Mutations in an antibody Fv modelled against a HicA family toxin

The target is a type II toxin-antitoxin system HicA family toxin from a Phycisphaerales bacterium.

Target sequence: MPLPKGLRPRQVVRALQRAGWTVARQAGGHLILSKPGRRPIPVPQHKTIKTGLLRRIIVEAGLTVDEFNDLR

Starting Fv, with the heavy and light chains each numbered sequentially: VH: QVQLVQSGAEVKKPGSSVKVSCKASGYNFTDGAINWVRQAPGQGLEWMGRIDPKDGTTDYNGKFKGRVTITADKSTSTAYMELSSLRSEDTAVYYCARSIPILNFIMYWGQGTLVTVSS VL: DIVMTQTPLSLPVTPGEPASISCRSSKSLVDSEGDTLLYWYLQKPGQSPQLLIYQGSYRLSGVPDRFSGSGSGTDFTLKISRVEAEDVGVYYCAQNVEPPDTFGGGTKVEIK

In silico complex, binder last:
Amino acid sequence: MPLPKGLRPRQVVRALQRAGWTVARQAGGHLILSKPGRRPIPVPQHKTIKTGLLRRIIVEAGLTVDEFNDLR
Amino acid sequence: QVQLVQSGAEVKKPGSSVKVSCKASGYNFTDGAINWVRQAPGQGLEWMGRIDPKDGTTDYNGKFKGRVTITADKSTSTAYMELSSLRSEDTAVYYCARSIPILNFIMYWGQGTLVTVSS
Amino acid sequence: DIVMTQTPLSLPVTPGEPASISCRSSKSLVDSEGDTLLYWYLQKPGQSPQLLIYQGSYRLSGVPDRFSGSGSGTDFTLKISRVEAEDVGVYYCAQNVEPPDTFGGGTKVEIK
């Protein structure tokens, strides 16, 4: 169940969309995803998402690493 | 907040050219393509082309056969669409529209610029 | 070029009733990563188009949940569960799986 490495932003967004998140807007080089009842999640447009940032995104999305890996 | 503000309406004669500007604000201009889409009176939407401001790469709808030129000026965060050899059927509202990064679809639209071509 | 065919061209509706708009593409809109590159726009009278649904079925945040998109491959539907007066305008489907980007011919939704 390790945290995946080298994910592209599109792969992260796809997993979040499968978890019920949708695009709200773009701000400051980030794509902002939202889900009712939760704070928005910014996803940067970098070539790859660093593991520290990915962990924060997973936690903010209310997912475990295993749940995220099942959705990607 | 992402905003696209276009230049004002124009009246042109057949055979001339028009250049419409689209000033972008609220984001890093090189992040996401600028598209141009037109709409003749009472008609649907027609994609004309796009530019990626990061490297200047363009894609054009072949329907226009080289009459359209899309450019971008990074220093002013402004995209331009020039349509040459105007005909009366080029009378339309011309929209600039921005594709968001990552997912690459049009999400933000300018207010539109009416170009009227008449003798 | 991918042809996008919308039906109906005109859709008069009674307020509070459902509406359904069909969009059919001449080629699959699924890209190499498995995403469906189909979008629904609404152009209200006198306004620029606005995005409602992206990637076939995802509702842009802030779009009312009475709007839903469905379908796959080449056959897509936009549904409005209870039409309100603010929903009038022309609806367009669009694709960007390969250039040129193309739009459907539009469906005019109006109150009868």

All structures and binding effects described here are computational predictions, not laboratory measurements.

(1) The mutation is light S61->I. This CDR-L2 serine pairs its backbone with that of target V23, lies against A24 and hydrogen bonds to S34. The variant is predicted to bind far less tightly than the parent sequence. No reliable pose emerges, so new contacts cannot be assigned. Isoleucine lacks the hydroxyl and is probably too bulky for this close approach to a target strand.

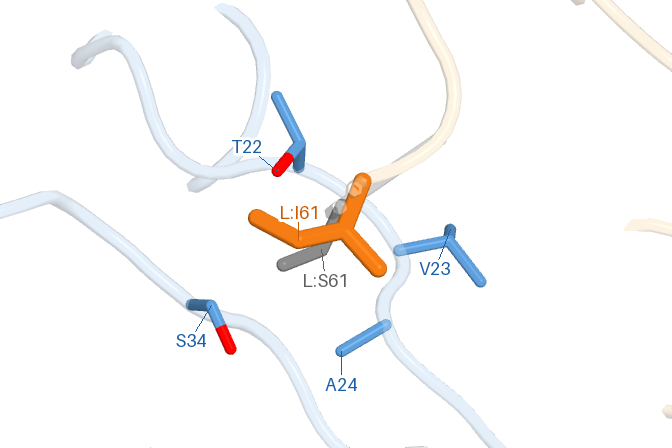
Light S61->I beside target T22, V23, A24 and S34, with the old side chain gray, the new one orange and target residues blue. The close-ups each come from a single predicted structure, whose polar contacts are dashed; the text goes by what most predictions agree on, which may be fewer bonds.

(2) Heavy D55->K reverses the charge of a CDR-H2 residue that has no stable contact with the target. The computed binding call is essentially no change. The lysine also stays clear, although heavy D31 gains a hydrogen bond to target H46. The position seems too remote for its charge to matter much.

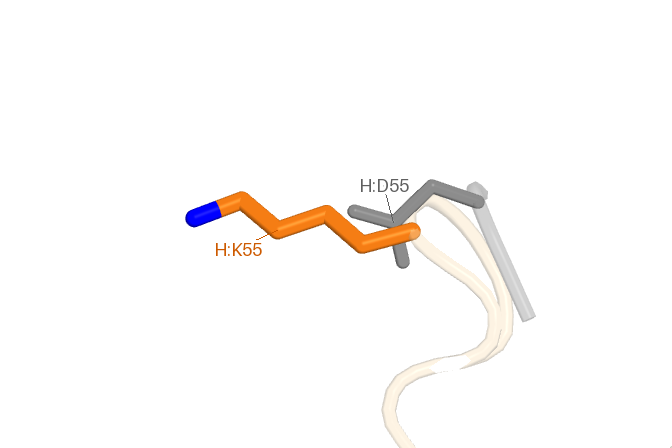
Heavy D55->K, with no target residue near enough to be drawn.

(3) Heavy I100->E replaces a CDR-H3 residue that only grazes target V23 and L31. The predicted grip on the target tightens, and this variant becomes the parent sequence. The glutamate rests against target L31, while heavy I102 reaches target V13 and heavy M107 reaches target R25. No salt bridge forms at the site, so improved seating of the loop is a plausible explanation.

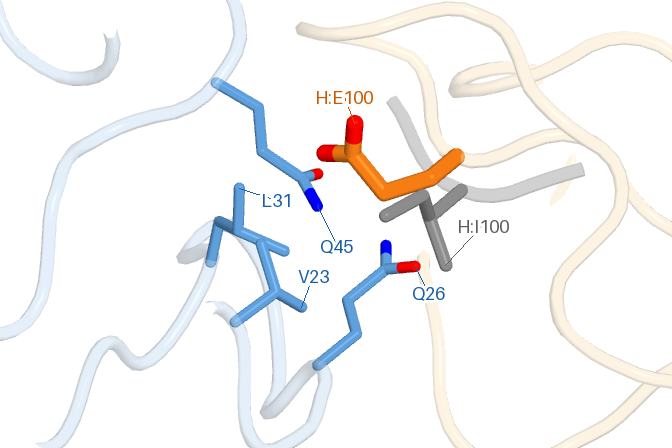
Heavy I100->E with target V23, Q26, L31 and Q45.

(4) Heavy E100->D is combined with heavy Y108->M. The glutamate lies against target L31, and the CDR-H3 tyrosine hydrogen bonds to the backbone of target Q26. The modelled complex is less tight than that of the parent sequence. The aspartate keeps the L31 contact and bonds to Q26, but the methionine merely brushes Q26. Loss of the tyrosine's bond may be responsible, though the shorter acid could also contribute.

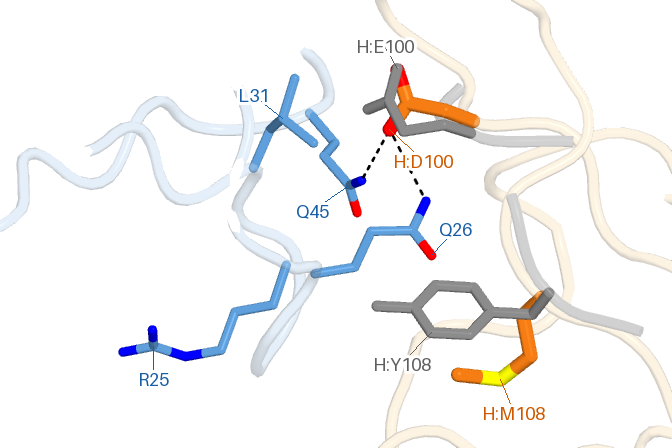
Heavy E100->D and Y108->M with target R25, Q26, L31 and Q45.

(5) This variant carries heavy Y108->P, light D31->Q and light Y58->D. The original residues supply, respectively, the bond to the target Q26 backbone, a salt bridge to target R10, and packing against target Q17 and T22. The predicted result is a large loss of binding. The complex cannot be placed with confidence. Removing a hydroxyl, a charge and a packing ring at separate sites probably costs too much at once, and their shares are unknown.

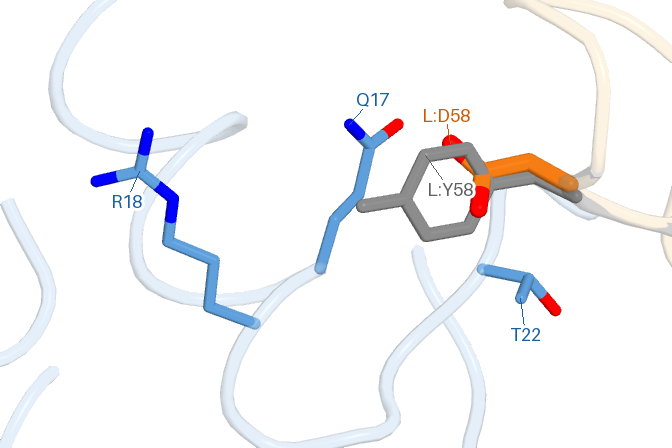
Light Y58->D near target Q17, R18 and T22, with the variant superimposed on the earlier design's pose.

(6) Heavy D31->P, heavy Y108->R and light S61->R are made together. In the parent sequence, heavy D31 of CDR-H1 touches target H46, heavy Y108 bonds to target Q26, and light S61 engages target V23, A24 and S34. The computed grip loosens greatly. The proline still touches H46, but heavy R108 has no lasting contact. Light R61 preserves the backbone pairing, loses the S34 bond and sits near target R25. Repulsion between these arginines is one likely cost among several.

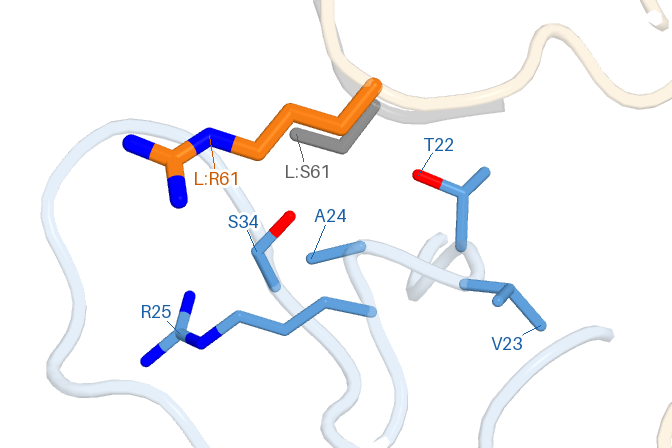
Light S61->R with target T22, V23, A24, R25 and S34.

(7) Heavy L103->I accompanies light S61->R. The CDR-H3 leucine contacts target V13, and the serine lies along target V23 and A24 while bonding to S34. The variant is expected to bind far more weakly than the parent sequence. The isoleucine keeps V13 and adds target L31, whereas light R61 again lacks the S34 bond and approaches target R25. Together with variants 1 and 6, this suggests that light position 61 needs a small polar residue, although the isoleucine is not cleared.

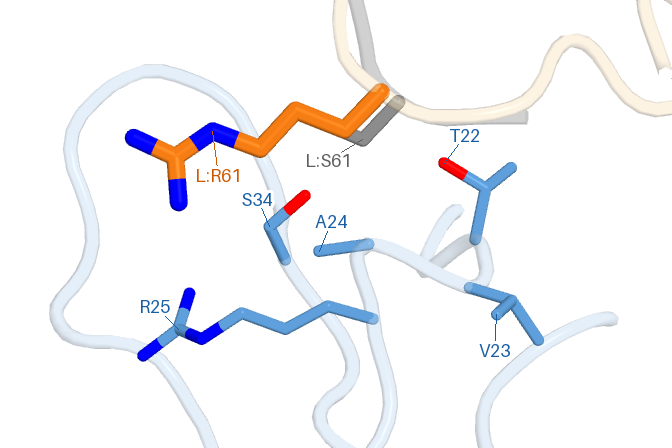
Light S61->R among target T22, V23, A24, R25 and S34.

(8) Light E33->W replaces a CDR-L1 glutamate that forms salt bridges with target R8, R10 and R14. The predicted effect on binding is a loss. The tryptophan spreads over target R10, Q11 and R14, and its backbone bonds to R14, while heavy I102 leaves target V13. Aromatic packing apparently cannot make up for charge pairing on this basic surface.

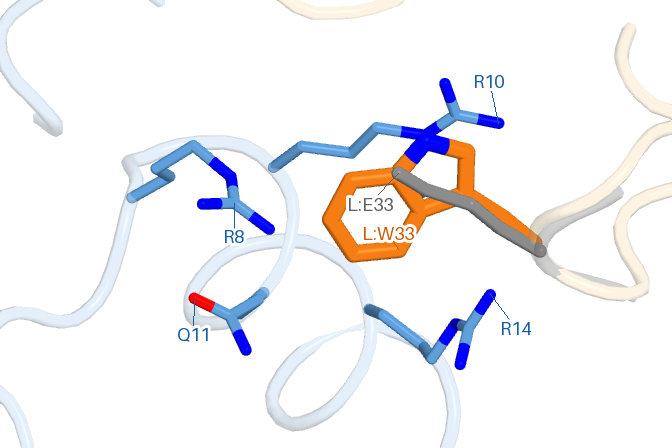
Light E33->W with target R8, R10, Q11 and R14.

(9) Heavy P101->N is paired with light P99->K. The heavy proline, in CDR-H3, rests against target Q45, and the light proline, in CDR-L3, has no persistent target contact. The modelled grip tightens, and both mutations enter the parent sequence. The asparagine hydrogen bonds to Q45, heavy D31 gains bonds to target Q26 and Q45, and the lysine stays off the target. The added polar network could explain the gain, but an indirect effect of the lysine remains possible.

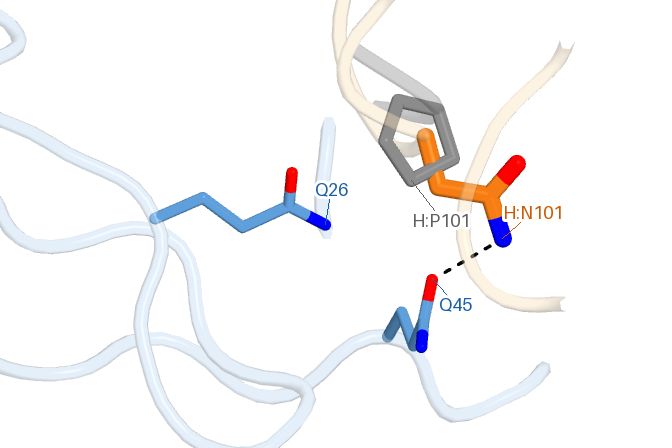
Heavy P101->N with target Q26 and Q45.

(10) Light L60->G removes a CDR-L2 side chain that leans on target V23. The predicted complex is much weaker than that of the parent sequence. The glycine makes no stable contact, and heavy D31 and N101 lose their hydrogen bonds to target Q45. The leucine probably both covers the hydrophobic valine and steadies the segment leading to light S61.

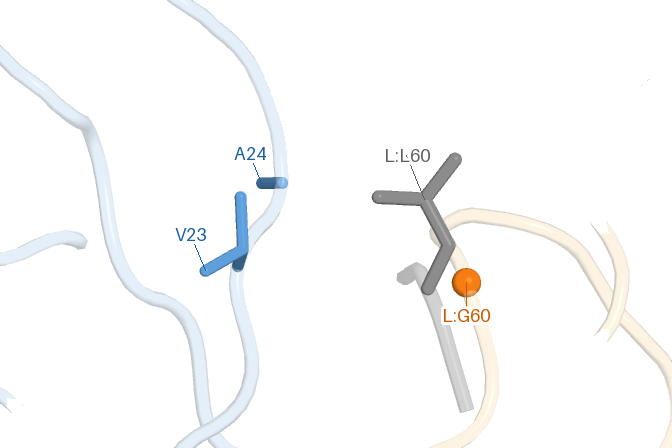
Light L60->G with target V23 and A24.

(11) Heavy R98->Y changes a residue at the base of CDR-H3 that hydrogen bonds to target Q26. The computed call is little or no change in binding, so the parent sequence stays. The tyrosine also bonds to Q26 and lies against it, while heavy D31 rearranges its bonds to the target. The position appears to accept different hydrogen-bonding side chains without requiring a positive charge.

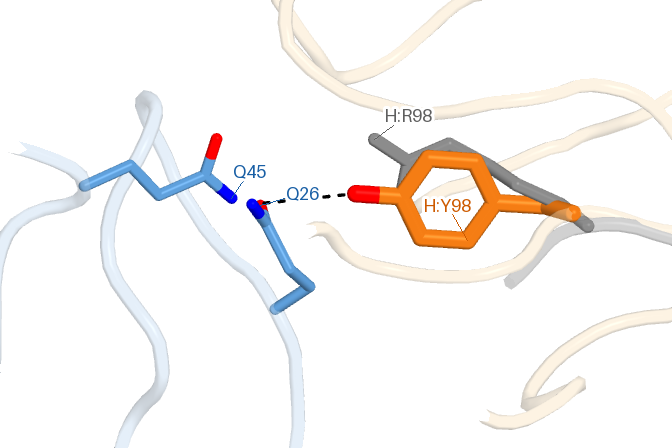
Heavy R98->Y with target Q26 and Q45.

(12) The mutations are heavy N101->P, light E33->D and light P100->K. The asparagine bonds to target Q45, the glutamate pairs with target R8, R10 and R14, and the CDR-L3 proline has no regular contact. The grip is predicted to loosen. Heavy P101 touches Q45 without bonding, and heavy D31 moves from target Q26 and Q45 to H46. Light D33 pairs with R10 and R14 but not R8, and the lysine makes no steady contact. Either set of lost interactions could contribute.

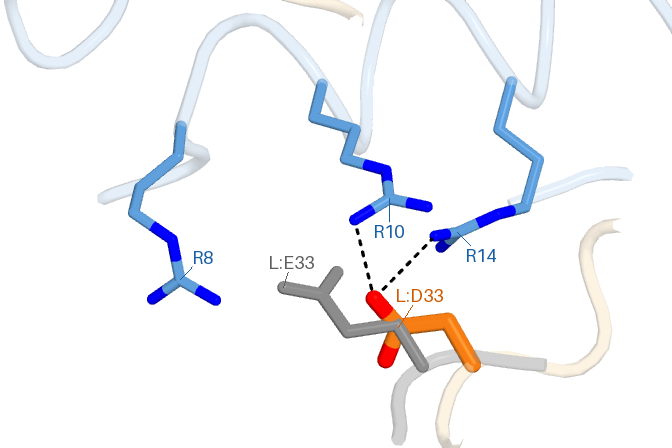
Light E33->D with target R8, R10 and R14.

(13) Heavy A33->D is combined with heavy N101->P. The CDR-H1 alanine has no stable target contact, while the asparagine bonds to target Q45. The variant is modelled as binding less tightly than the parent sequence. The aspartate finds no partner and the proline only touches Q45. Heavy D31 loses its bonds to target Q26 and Q45, although heavy E100 gains one to Q26. In this background, the thinner polar network may account for the loss.

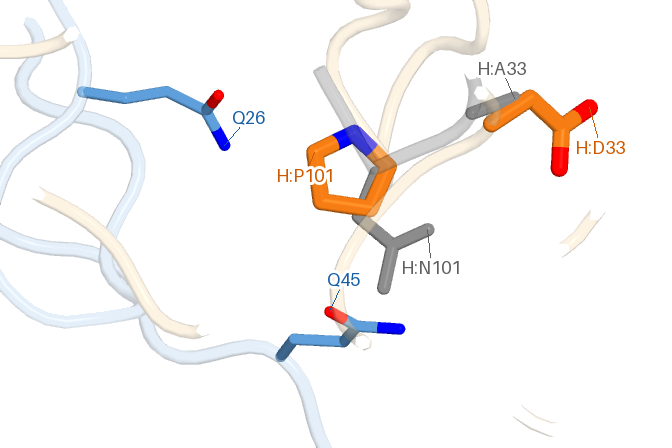
Heavy N101->P and A33->D with target Q26 and Q45.

(14) Light Y54->I alters a framework residue that lies against target Q17 and V23, hydrogen bonding to Q17 and to the V23 backbone. The expected outcome is a loss of binding. The isoleucine retains only the packing with V23, and heavy L103 shifts from target V13 and L31 to R10. Tyrosine seems to suit this site because its ring and hydroxyl link the target's helix and strand, which a purely hydrophobic residue does not.

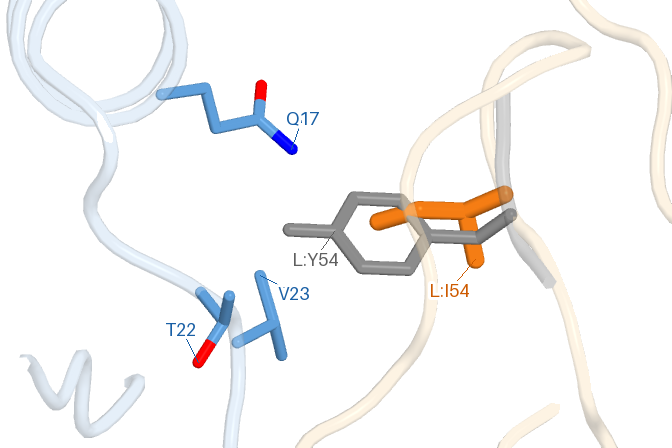
Light Y54->I with target Q17, T22 and V23.

(15) Heavy I102->A shortens a CDR-H3 residue that nestles among target P9, R10, L31, V43 and Q45. The predicted grip loosens sharply. The alanine reaches only Q45, and the neighbouring hydrogen bonds rearrange. The isoleucine probably acts as a hydrophobic anchor, filling a space that a methyl group leaves largely empty.

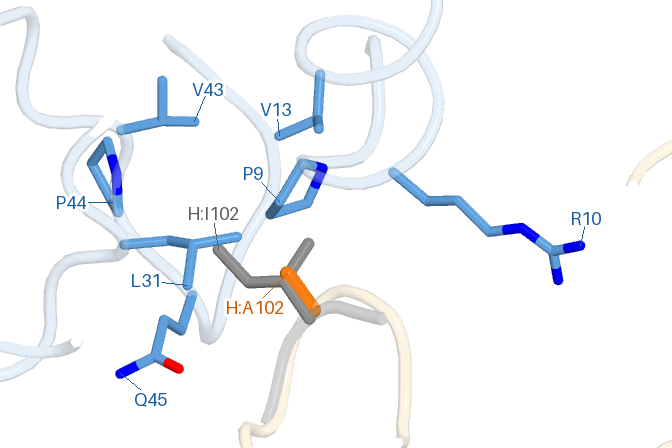
Heavy I102->A with target P9, R10, V13, L31, V43, P44 and Q45.

(16) Heavy R98->Q, S99->T and N101->P are introduced together in CDR-H3. The arginine bonds to target Q26, the serine has no lasting contact, and the asparagine bonds to target Q45. The computed complex is tighter than that of the parent sequence, and all three mutations are carried forward. The glutamine keeps the Q26 bond, the threonine stays off the target and the proline rests on Q45. Heavy D31 releases Q26 and Q45, but heavy E100 bonds to Q45, I102 reaches target V13 and M107 reaches Q26. The loop may fit better as a whole. Since the same proline occurs in variants 12 and 13, its value may depend on its neighbours.

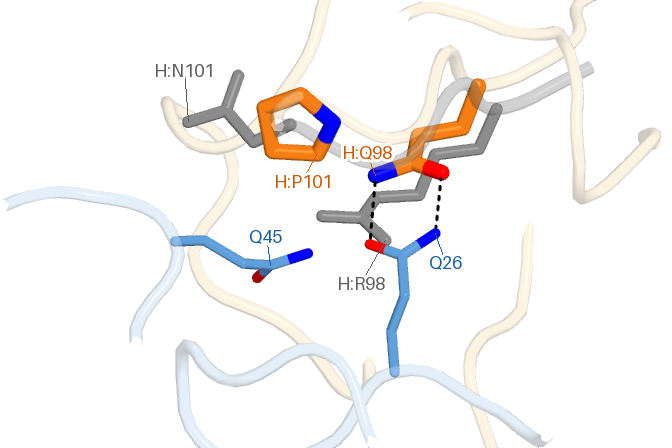
Heavy N101->P and R98->Q with target Q26 and Q45.

(17) Heavy A33->D is paired with light E33->D. The alanine makes no steady contact, and the glutamate now bridges to target R10 and R14. The predicted call is roughly no change, and neither mutation is kept. Heavy D33 remains unengaged, light D33 pairs only with R10, and heavy D31 gains a bond to target H46. In this background, keeping a negative charge near R10 may be sufficient even with a shorter side chain.

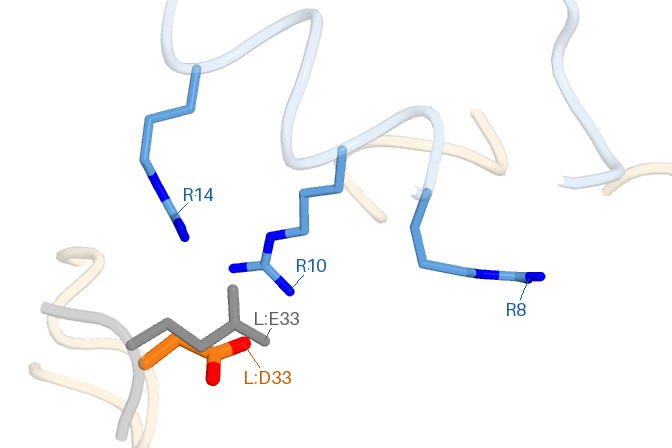
Light E33->D beside target R8, R10 and R14.

(18) Heavy L103->Y replaces the leucine that sits against target V13. The modelled grip loosens greatly. The tyrosine lies along target R10 and bonds to its backbone, but no longer contacts V13. Heavy I102 also leaves V13, and heavy E100 loses target L31 and Q45. The larger ring probably displaces the loop from its hydrophobic seat, a cost the new bond does not repay.

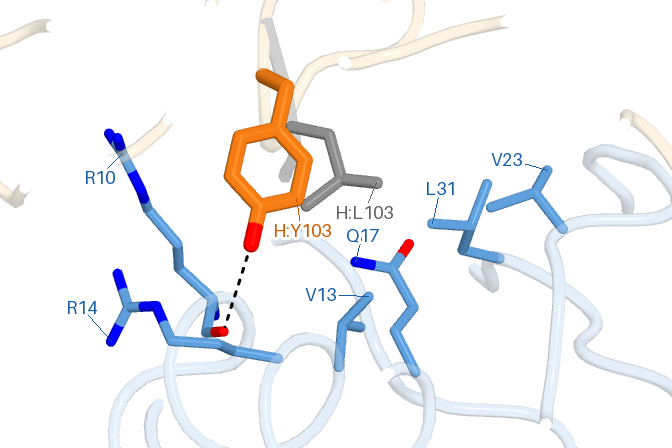
Heavy L103->Y with target R10, V13, R14, Q17, V23 and L31.

The best design overall is variant 16, which is predicted to bind far more tightly than the starting Fv and has a confidently modelled interface. It carries heavy R98->Q, S99->T and I100->E and light P99->K, with heavy position 101 back to its original proline.

Final sequence: VH: QVQLVQSGAEVKKPGSSVKVSCKASGYNFTDGAINWVRQAPGQGLEWMGRIDPKDGTTDYNGKFKGRVTITADKSTSTAYMELSSLRSEDTAVYYCAQTEPILNFIMYWGQGTLVTVSS VL: DIVMTQTPLSLPVTPGEPASISCRSSKSLVDSEGDTLLYWYLQKPGQSPQLLIYQGSYRLSGVPDRFSGSGSGTDFTLKISRVEAEDVGVYYCAQNVEKPDTFGGGTKVEIK

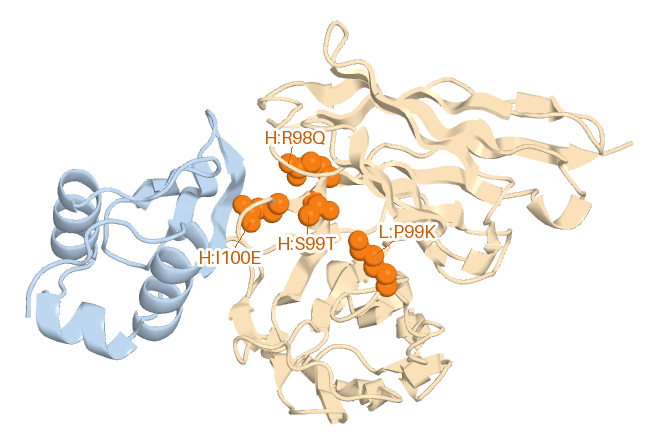
The whole final complex, with the target pale blue, the binder pale orange and side chains that differ from the start as orange spheres.

The predictions favor a binder that covers the target's hydrophobic patch with aliphatic side chains: isoleucine at heavy 102 against target P9, V13 and L31, and leucine at heavy 103 against V13. Beside these, they favor glutamate over isoleucine at heavy 100, with a hydrogen-bonding residue at heavy 98 and tyrosine at heavy 108 facing target Q26. The case for that tyrosine rests only on combined mutations.

On the light chain, the predictions favor tyrosine at 54 to link target Q17 and V23, leucine at 60 to cover V23, and a small polar serine at 61 against the strand. Acidic residues at light 31, 33 and 35 complement target R10 and R14, although only position 33 is varied alone.

The changes to avoid, by these predictions, are truncating heavy 102 or light 60, placing a large ring at heavy 103, replacing light Y54 with a purely hydrophobic residue, trading the charge at light 33 for aromatic bulk, and putting a bulky or positive side chain at light 61 near target R25.